# Mutational analysis of a nanobody designed against S-adenosyl-L-homocysteine hydrolase

The target is S-adenosyl-L-homocysteine hydrolase from Sphingomonadales.

Target sequence: MLSATPAAAQTEVESATQLRRLDMMLMVTSLRCRFGSDNFQAGYEAFKRRHAATLRTAAEQALADMTRRMGRKSAIHAFDRLSTGMANSYGLGHPQLGCAELKQAAEHLLTIDGRPALVAAANSLLDGGDGATLLAQR

Starting nanobody (numbered sequentially, not by an antibody scheme): EVQLVESGGGLVQTGDSLRLSCAASGSNIADYTAAWFRQAPGKQRELVARVLTDGFSIYADFAKVRFTISRDTAKQTVYLQMSSLRPEDTAVYYCAVSRGGVQYWGQGTQVTVSS

Co-folded model of the target and the binder:
Amino acid sequence: MLSATPAAAQTEVESATQLRRLDMMLMVTSLRCRFGSDNFQAGYEAFKRRHAATLRTAAEQALADMTRRMGRKSAIHAFDRLSTGMANSYGLGHPQLGCAELKQAAEHLLTIDGRPALVAAANSLLDGGDGATLLAQR
Amino acid sequence: EVQLVESGGGLVQTGDSLRLSCAASGSNIADYTAAWFRQAPGKQRELVARVLTDGFSIYADFAKVRFTISRDTAKQTVYLQMSSLRPEDTAVYYCAVSRGGVQYWGQGTQVTVSS
């Protein structure tokens, strides 16, 4: 089957990218927050299990789209750069959410059903995040 | 473009309550994440509370018990209800709303809590 229309396909990839960004942000920040009373590593692991299929599908969609656009070798490099970029962006923590806030967020994400709701939550939690998503702050 | 105007700040005494308001214009804030931040002199700006687009609220530790963020989409206003105020709550309080990687800020309202 041919790809969806350019606008619909672009929306699906944008959603997939945001889910990838959410997963990576929580992974990196959970490691940073592992010491002290706001450790949420168990919460992150529960989040991964709760949304495993959705997160896996999003990663596959993002890689498949990059493969169509630039070929598999270039897509793997671009996918790796996204992952490395997220690790660098959140390696010093979320710029607006501390460990206590992220713990609350991780617990909330366990109550969310369905991909559209998870994407909306991702958008809410990534706002104020890395510089790649803050275009108005030039 | 969203414009935000904070109000409700002022000089109060330890133990008082105060309600901050943030009037938004230019867009429907139901589609935005909303937050209050504060900045005391010589300190970095810090999150007080954030409400996500699905209505879930997130609080800094110092705010969990004493402060409540809420949003009234009919009035296009974000609120911060503060109770049991302490001198360490003295700061400029900023309202912010975010969508799609873009964040809009108000100019802030001063809250001063005397002992």
């Amino acid at each position: 089957m041919l790809s969806a229309t350019p606008a619909a396909a672009q929306t699906e990839v944008e959603s997939a990218t945001q889910l990838r960004r959410l997963d990576m942000m929580l992974m990196v920040t959970s490691l940073r927050c592992r010491f002290g009373s706001d450790n949420f590593q168990a919460g992150y692991e529960a989040f991964k299990r709760r949304h495993a299929a959705t997160l896996r599908t999003a990663a596959e969609q993002a890689l498949a789209d990059m493969t169509r656009r630039m070929g598999r070798k270039s897509a793997i490099h671009a996918f790796d750069r996204l992952s490395t970029g997220m690790a660098n962006s959140y390696g010093l923590g979320h710029p607006q959410l501390g460990c206590a806030e992220l713990k609350q967020a991780a617990e909330h994400l366990l109550t969310i059903d369905g991909r559209p709701a998870l994407v909306a939550a991702a958008n809410s939690l990534l706002d104020g995040g890395d510089g790649a998503t803050l275009l108005a702050q030039r | 473009e969203v414009q935000l105007v904070e109000s409700g700040g002022g000089l109060v005494q330890t133990g008082d309550s105060l309600r901050l308001s943030c009037a938004a214009s230019g867009s429907n804030i139901a589609d935005y994440t909303a937050a209050w931040f504060r900045q005391a002199p010589g300190k970095q700006r810090e999150l007080v509370a954030r409400v996500l687009t699905d209505g879930f609220s997130i609080y800094a530790d110092f705010a969990k018990v004493r402060f409540t963020i809420s949003r009234d989409t009919a009035k296009q206003t974000v609120y911060l209800q503060m109770s049991s105020l302490r001198p360490e709550d003295t700061a400029v309080y900023y309202c912010a709303v975010s969508r799609g990687g873009v964040q809009y800020w108000g100019q802030g309202t001063q809250v001063t809590v005397s002992s």

Every structure and every effect on binding described here is a computational prediction, not a measurement.

## Trial 1: D31N+G100K+Q103E

In the starting design, which is the first parent, CDR1 residue D31 has no stable contact with the target. In CDR3, G100 grazes target D127 and Q103 hydrogen-bonds to target Q96. D31N+G100K+Q103E scores about level with the parent and is not kept.

K100 forms a backbone hydrogen bond to target D127, while E103 retains the bond to target Q96 and also rests against target G128. These added contacts bring no net advantage.

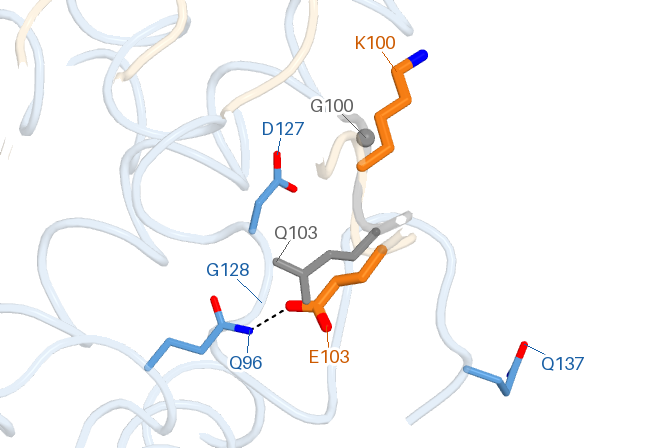
Q103E and G100K, with old side chains in gray, new ones in orange, and target Q96, D127, G128 and Q137 in blue. Each close-up shows one of several predicted models, with close polar atoms joined by dashes; the text counts only contacts that most of the models share.

## Trial 2: D54E+F56I+S98D

Two CDR2 residues engage target H108, D54 through a hydrogen bond and F56 through packing, while S98 in CDR3 lies against target D127. With D54E+F56I+S98D, the design is far inferior by the score.

No reliable binding pose is predicted. Both partners of target H108 change shape, and a negative charge is introduced near the acidic target D127. Either could be harmful, but their effects cannot be separated.

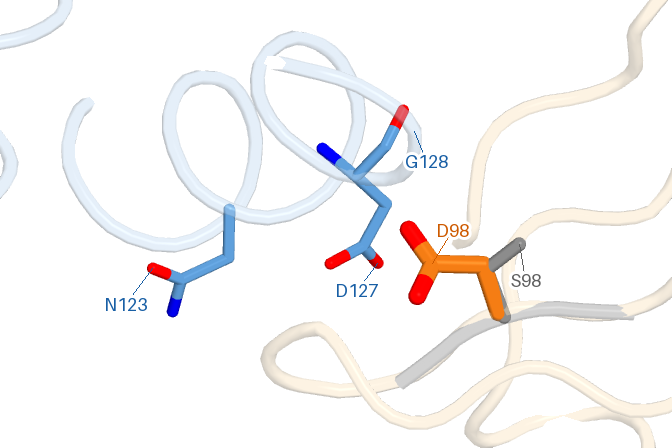
S98D, with the variant overlaid on the parent's pose, near target N123, D127 and G128.

## Trial 3: N28T

N28T replaces a CDR1 asparagine that has no persistent contact with the target. The score is essentially unchanged, and the parent stays.

The threonine finds no partner either, as expected for a mild polar substitution away from the interface.

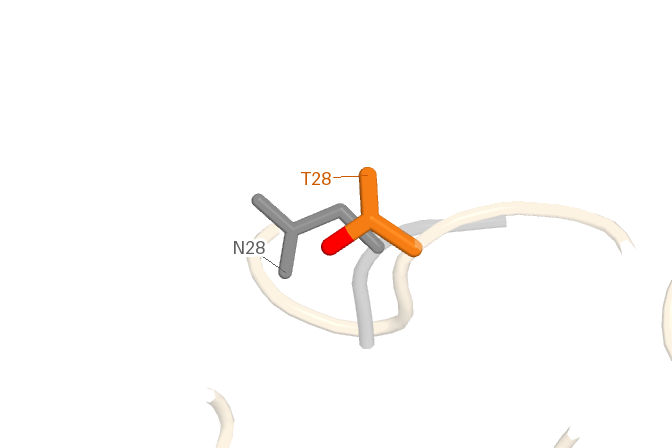
N28T, with no target residue near enough to be drawn.

## Trial 4: G100H

G100H puts a histidine in place of the CDR3 glycine that lightly brushes target D127. This variant is superior by the score and becomes the parent.

H100 has no stable target contact in this model, so the contacts do not explain the gain. Replacing glycine might restrain the loop, although the lysine at this position in trial 1, accompanied by other mutations, gives no net benefit.

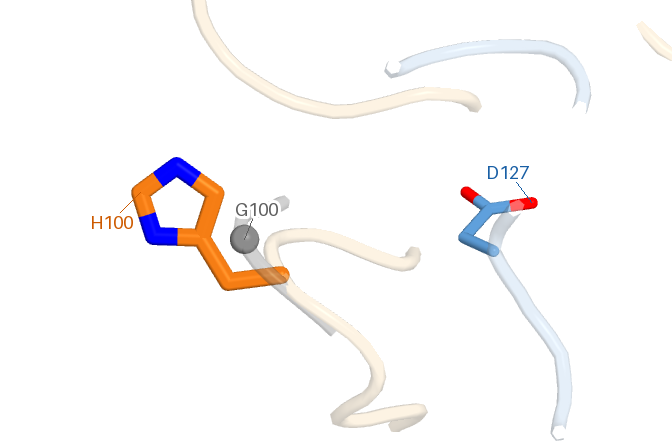
G100H beside target D127.

## Trial 5: R50S

In the parent, R50 of CDR2 hydrogen-bonds to target Q96, packs against target L97 and forms a salt bridge with target D127. Shortening it through R50S gives a design that is far inferior by the score.

S50 holds none of these contacts, and the nanobody shifts on the target. Serine is probably too short to span the gap, which suggests that a long side chain here helps to position the binder.

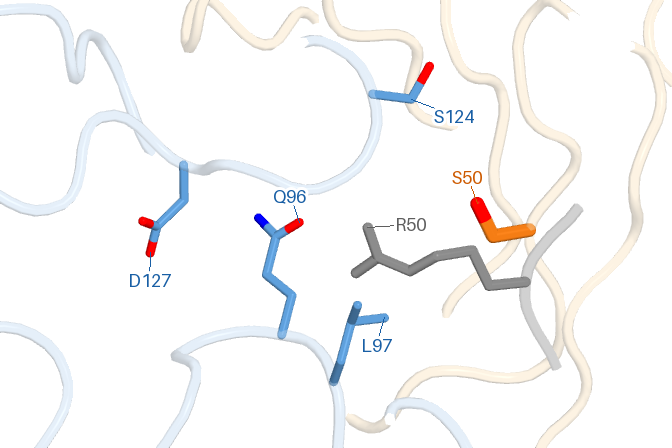
R50S with target Q96, L97, S124 and D127.

## Trial 6: Q103E

Q103E, now made alone, places a negative charge on the CDR3 residue that hydrogen-bonds to target Q96. By the score, variant and parent are comparable, so the parent is retained.

As in trial 1, the glutamate preserves that bond and adds packing against target G128. The two side chains are similar in size and both accept hydrogen bonds, which may make them interchangeable here.

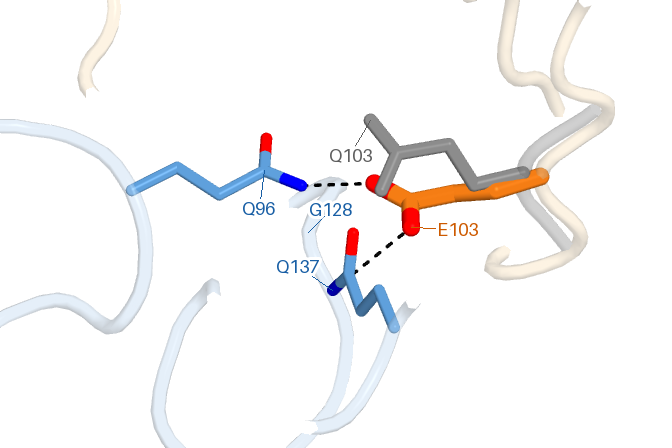
Q103E with target Q96, G128 and Q137.

## Trial 7: R50K+I58L+Q103E

This trial combines R50K+I58L+Q103E. In the parent, R50 contacts target Q96, L97 and D127, I58 in CDR2 lies against the helical target residues E101, Q104 and A105, and Q103 bonds to target Q96. The combination is superior by the score, and all three mutations join G100H in the new parent.

K50 keeps the hydrogen bond to target Q96 but gives up the salt bridge and the packing. L58 covers the same helical patch as isoleucine and also reaches target L97, while E103 again contacts target Q96 and G128. Elsewhere, binder A60 regains a backbone hydrogen bond to target E101 seen in the starting design, and binder T33 trades its hydrogen bond to target S124 for packing. Because Q103E alone is neutral, a better fit at positions 50 and 58 is plausible, but no single mutation can be credited.

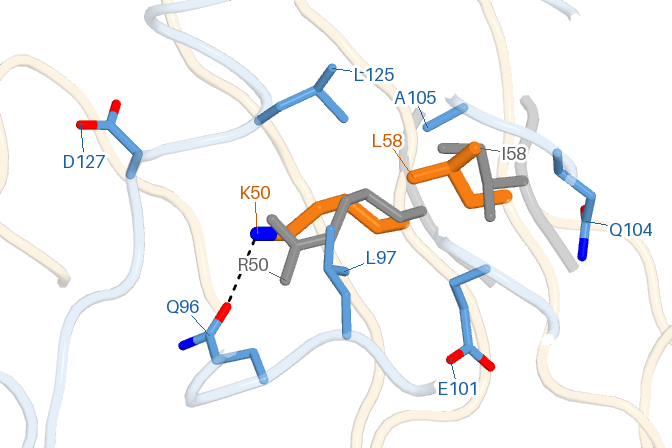
I58L and R50K among target Q96, L97, E101, Q104, A105, L125 and D127.

## Trial 8: S98T

S98T adds a methyl group to the CDR3 serine that sits against target D127. The result is neither superior nor inferior by the score, and the mutation is not carried forward.

T98 makes the same contact. The site apparently accommodates either small hydroxyl-bearing residue, with nothing to gain from the extra methyl.

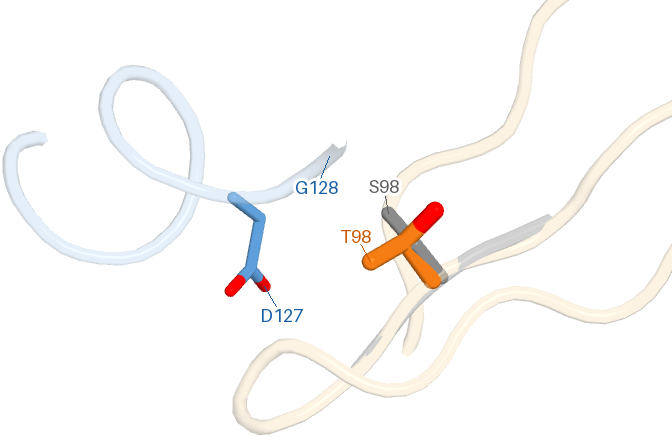
S98T next to target D127 and G128.

## Trial 9: S57E

S57 in CDR2 makes only marginal contact with target Q104, and S57E makes it longer and acidic. By the score, the variant is inferior to the parent.

E57 is just as peripheral, so the contacts offer no explanation. One possibility is that added negative charge is unwelcome near a target surface that includes E101 and D127.

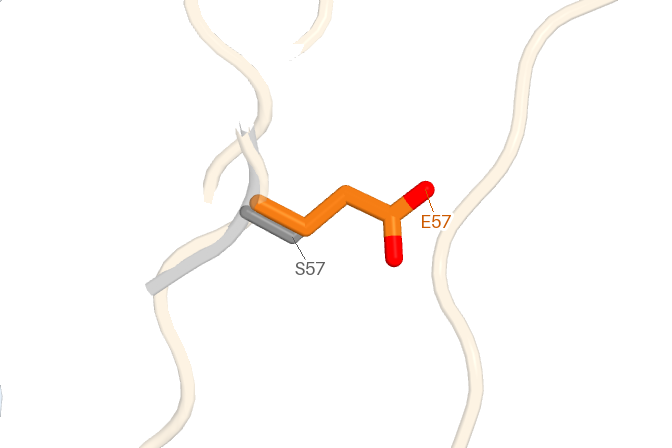
S57E, with no target residue close enough to be shown.

## Trial 10: F56M

F56M exchanges the aromatic CDR2 side chain that lies against target H108 for a flexible hydrophobic one. The design proves inferior by the score, and by a wide margin.

M56 still touches target H108, so contact alone is not sufficient. The flat, rigid phenyl ring probably complements the histidine better than a methionine chain can.

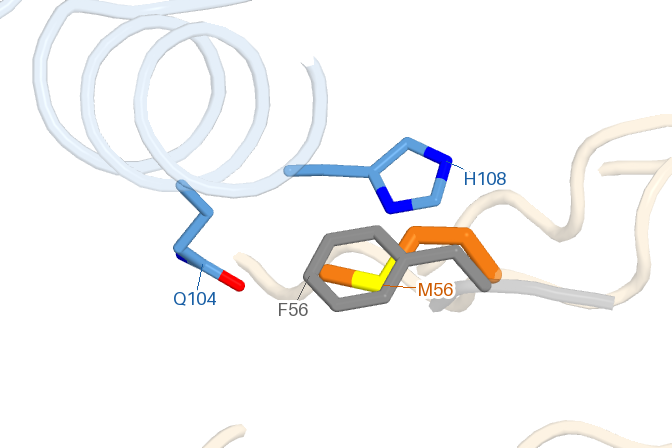
F56M with target Q104 and H108.

## Trial 11: L52G+S57L+S98E

L52 in CDR2 nestles against target S124 and L125, S57 skims target Q104, and S98 meets target D127. The score places L52G+S57L+S98E far below the parent.

The complex cannot be modelled with confidence. Glycine removes a hydrophobic side chain from the interface, and glutamate may repel target D127, as proposed for aspartate in trial 2. Neither mutation is tested alone, and S57L may also contribute.

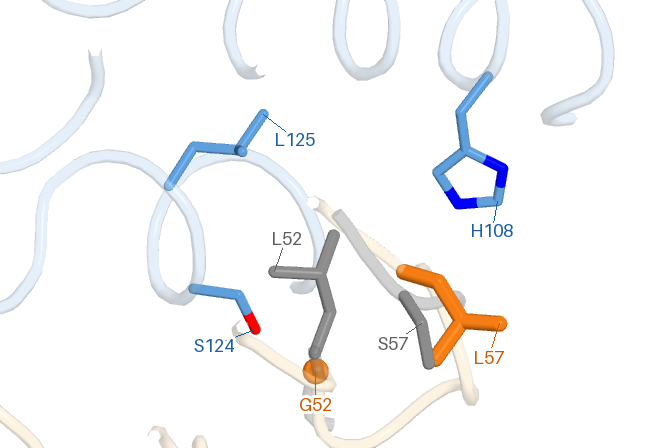
L52G and S57L, with the variant superimposed on the parent's pose, near target H108, S124 and L125.

## Trial 12: T53I+D54Y+G101A

T53I+D54Y+G101A alters a set of hydrogen-bonding residues. T53 in CDR2 makes backbone and side-chain bonds with target S124, D54 bonds to target H108, and G101 in CDR3 has a backbone bond to target D127. The variant is greatly inferior by the score.

Its placement on the target is uncertain. Isoleucine lacks the threonine hydroxyl, tyrosine replaces a compact carboxylate with a bulky ring, and alanine restricts the backbone, so any of the three could be responsible.

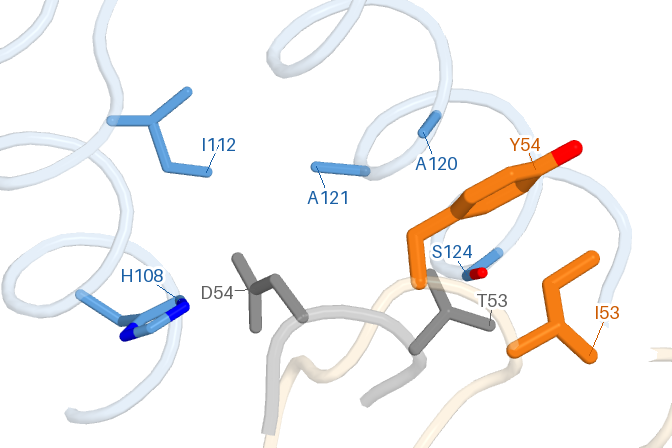
D54Y and T53I with target H108, I112, A120, A121 and S124.

## Trial 13: T33I

T33 in CDR1 packs against target S124, and T33I keeps its branched shape while making it larger and nonpolar. This single mutation leaves the design far inferior by the score.

I33 still meets target S124, and binder framework residue D61 gains a contact with target A100. These contacts do not account for the loss. Isoleucine may crowd a polar site that is better suited to a small residue with a hydroxyl.

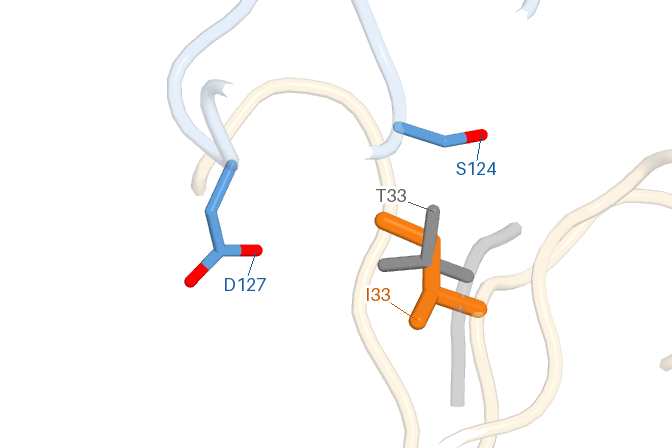
T33I near target S124 and D127.

## Trial 14: T53A+D54Y+E103Q

T53A+D54Y+E103Q changes the CDR2 residues bonded to target S124 and H108, and restores glutamine where E103 contacts target Q96 and G128. Relative to the parent, the variant is strongly inferior by the score.

No dependable pose emerges. Glutamine and glutamate at position 103 perform alike in trial 6, so the CDR2 mutations are the likelier cause. This variant and that of trial 12 both carry D54Y and both lack the T53 hydroxyl, leaving those two effects unresolved.

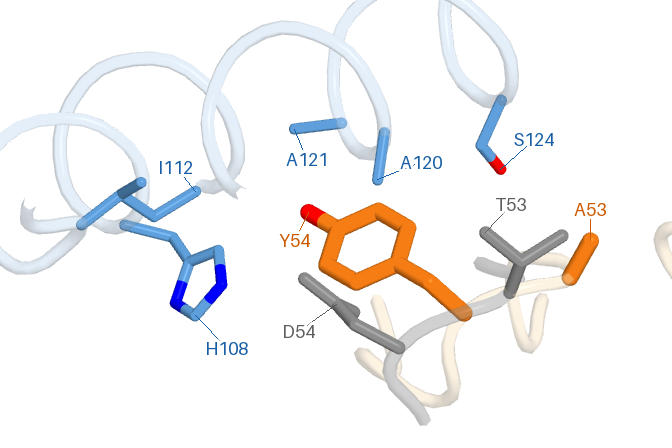
D54Y and T53A with target H108, I112, A120, A121 and S124.

## Trial 15: Y59G

Y59G removes the side chain of a CDR2 residue that engages target Q104 through a backbone hydrogen bond. By the score, the glycine variant is far inferior.

The backbone bond survives, so the cause seems to lie outside the direct contacts. Tyrosine may support the nanobody's own structure, whereas glycine could loosen the strand that presents binder L58 and A60 to the target helix.

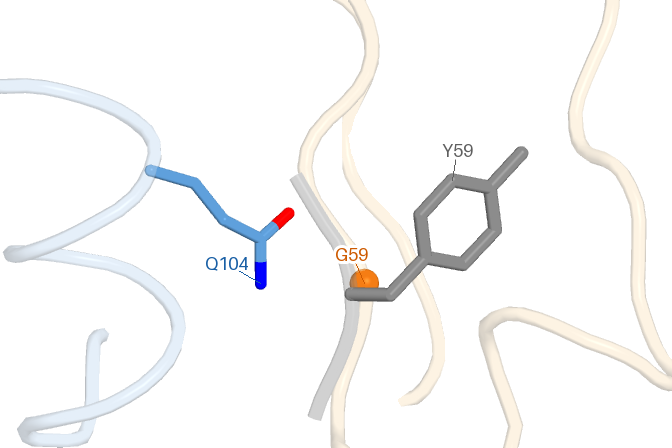
Y59G beside target Q104.

## Trial 16: K50I+Y59Q+S98P

K50 hydrogen-bonds to target Q96, Y59 has its backbone bond to target Q104, and S98 rests on target D127. Replacing them through K50I+Y59Q+S98P yields a design much inferior by the score.

The prediction does not settle on a trustworthy arrangement. Isoleucine cannot supply the lysine's hydrogen bond, the tyrosine ring is again absent, and proline may distort the base of CDR3. The share of each is unknown.

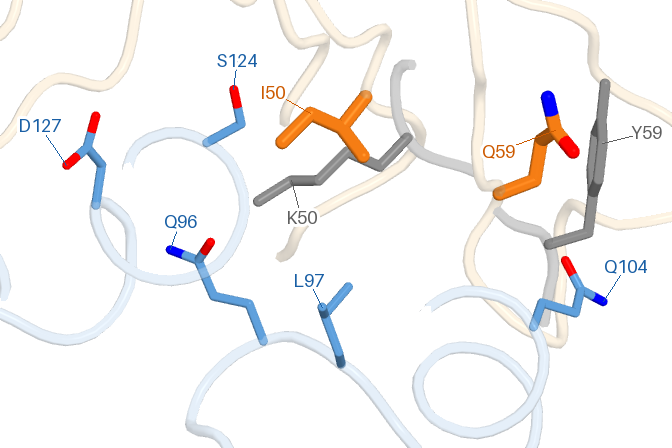
K50I and Y59Q with target Q96, L97, Q104, S124 and D127.

## Trial 17: F56H

F56H substitutes a smaller, polar ring for the phenyl group that packs against target H108. The outcome is far inferior to the parent by the score.

No convincing pose is found. Together with F56M, this suggests that neither a ring nor hydrophobicity is enough alone, and that the site favors the combination phenylalanine provides.

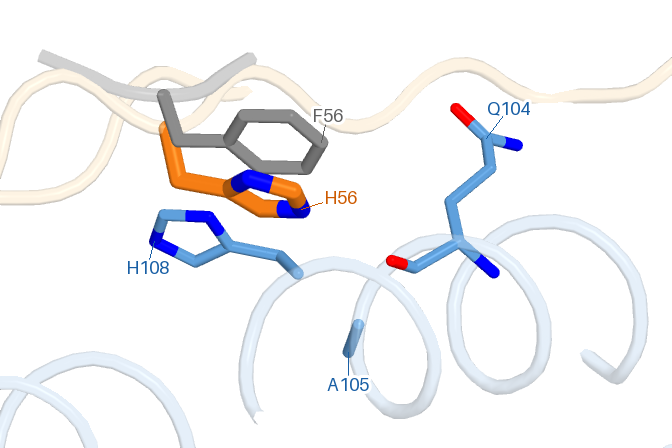
F56H, with the variant placed on the parent's pose, near target Q104, A105 and H108.

## Trial 18: F56G+Y59E+G101Q

F56G+Y59E+G101Q replaces the ring lying against target H108 and the residues that make backbone bonds to target Q104 and D127. This combination is inferior by the score, with a large deficit.

The binder cannot be positioned reliably. The loss is consistent with the sensitivity of positions 56 and 59 to single mutations, so little can be concluded about G101Q itself.

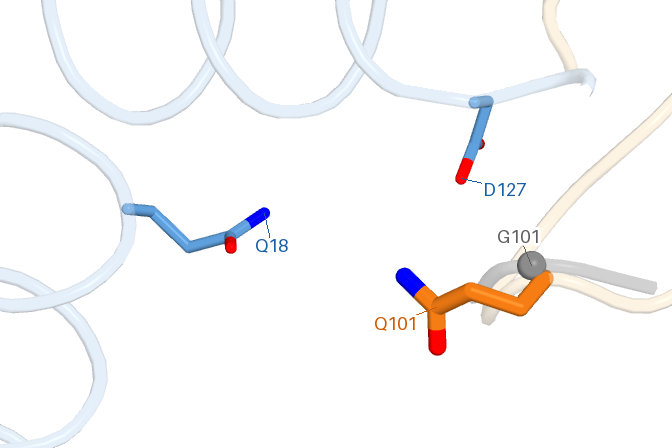
G101Q, with the variant overlaid on the parent's pose, near target Q18 and D127.

## Final design and target preferences

The best design is the parent established in trial 7, which carries R50K+I58L+G100H+Q103E. It is superior to the starting design by the score, and its interface is predicted with confidence. In the final model, H100 also makes a backbone hydrogen bond to target D127.

Final sequence: EVQLVESGGGLVQTGDSLRLSCAASGSNIADYTAAWFRQAPGKQRELVAKVLTDGFSLYADFAKVRFTISRDTAKQTVYLQMSSLRPEDTAVYYCAVSRHGVEYWGQGTQVTVSS

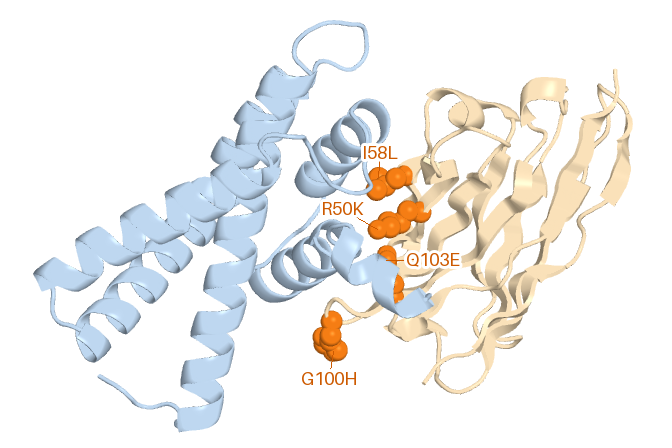
The whole final complex, with the target in pale blue, the binder in pale orange and the side chains that differ from the start as orange spheres.

The predictions favor an interface carried largely by CDR2. Along the target helix from E101 to H108, they favor phenylalanine at binder position 56, an aliphatic residue such as leucine at 58, and tyrosine at 59. Position 50 is best served by a long, basic hydrogen-bond donor that reaches target Q96, although the salt bridge to target D127 appears dispensable. Near target S124, threonine is preferred to isoleucine at position 33. The predictions also support keeping the binder's hydrophobic L52, hydroxyl-bearing T53 and acidic D54, though that evidence comes only from combined mutations.

In CDR3, histidine is favored over glycine at 100, while serine or threonine at 98 and glutamine or glutamate at 103 perform similarly. The changes most clearly disfavored for predicted binding are a short side chain at 50, replacement of F56, glycine at 59, isoleucine at 33 and, less severely, glutamate at 57. Acidic residues at 98, beside target D127, also warrant caution, although they are tested only in combination.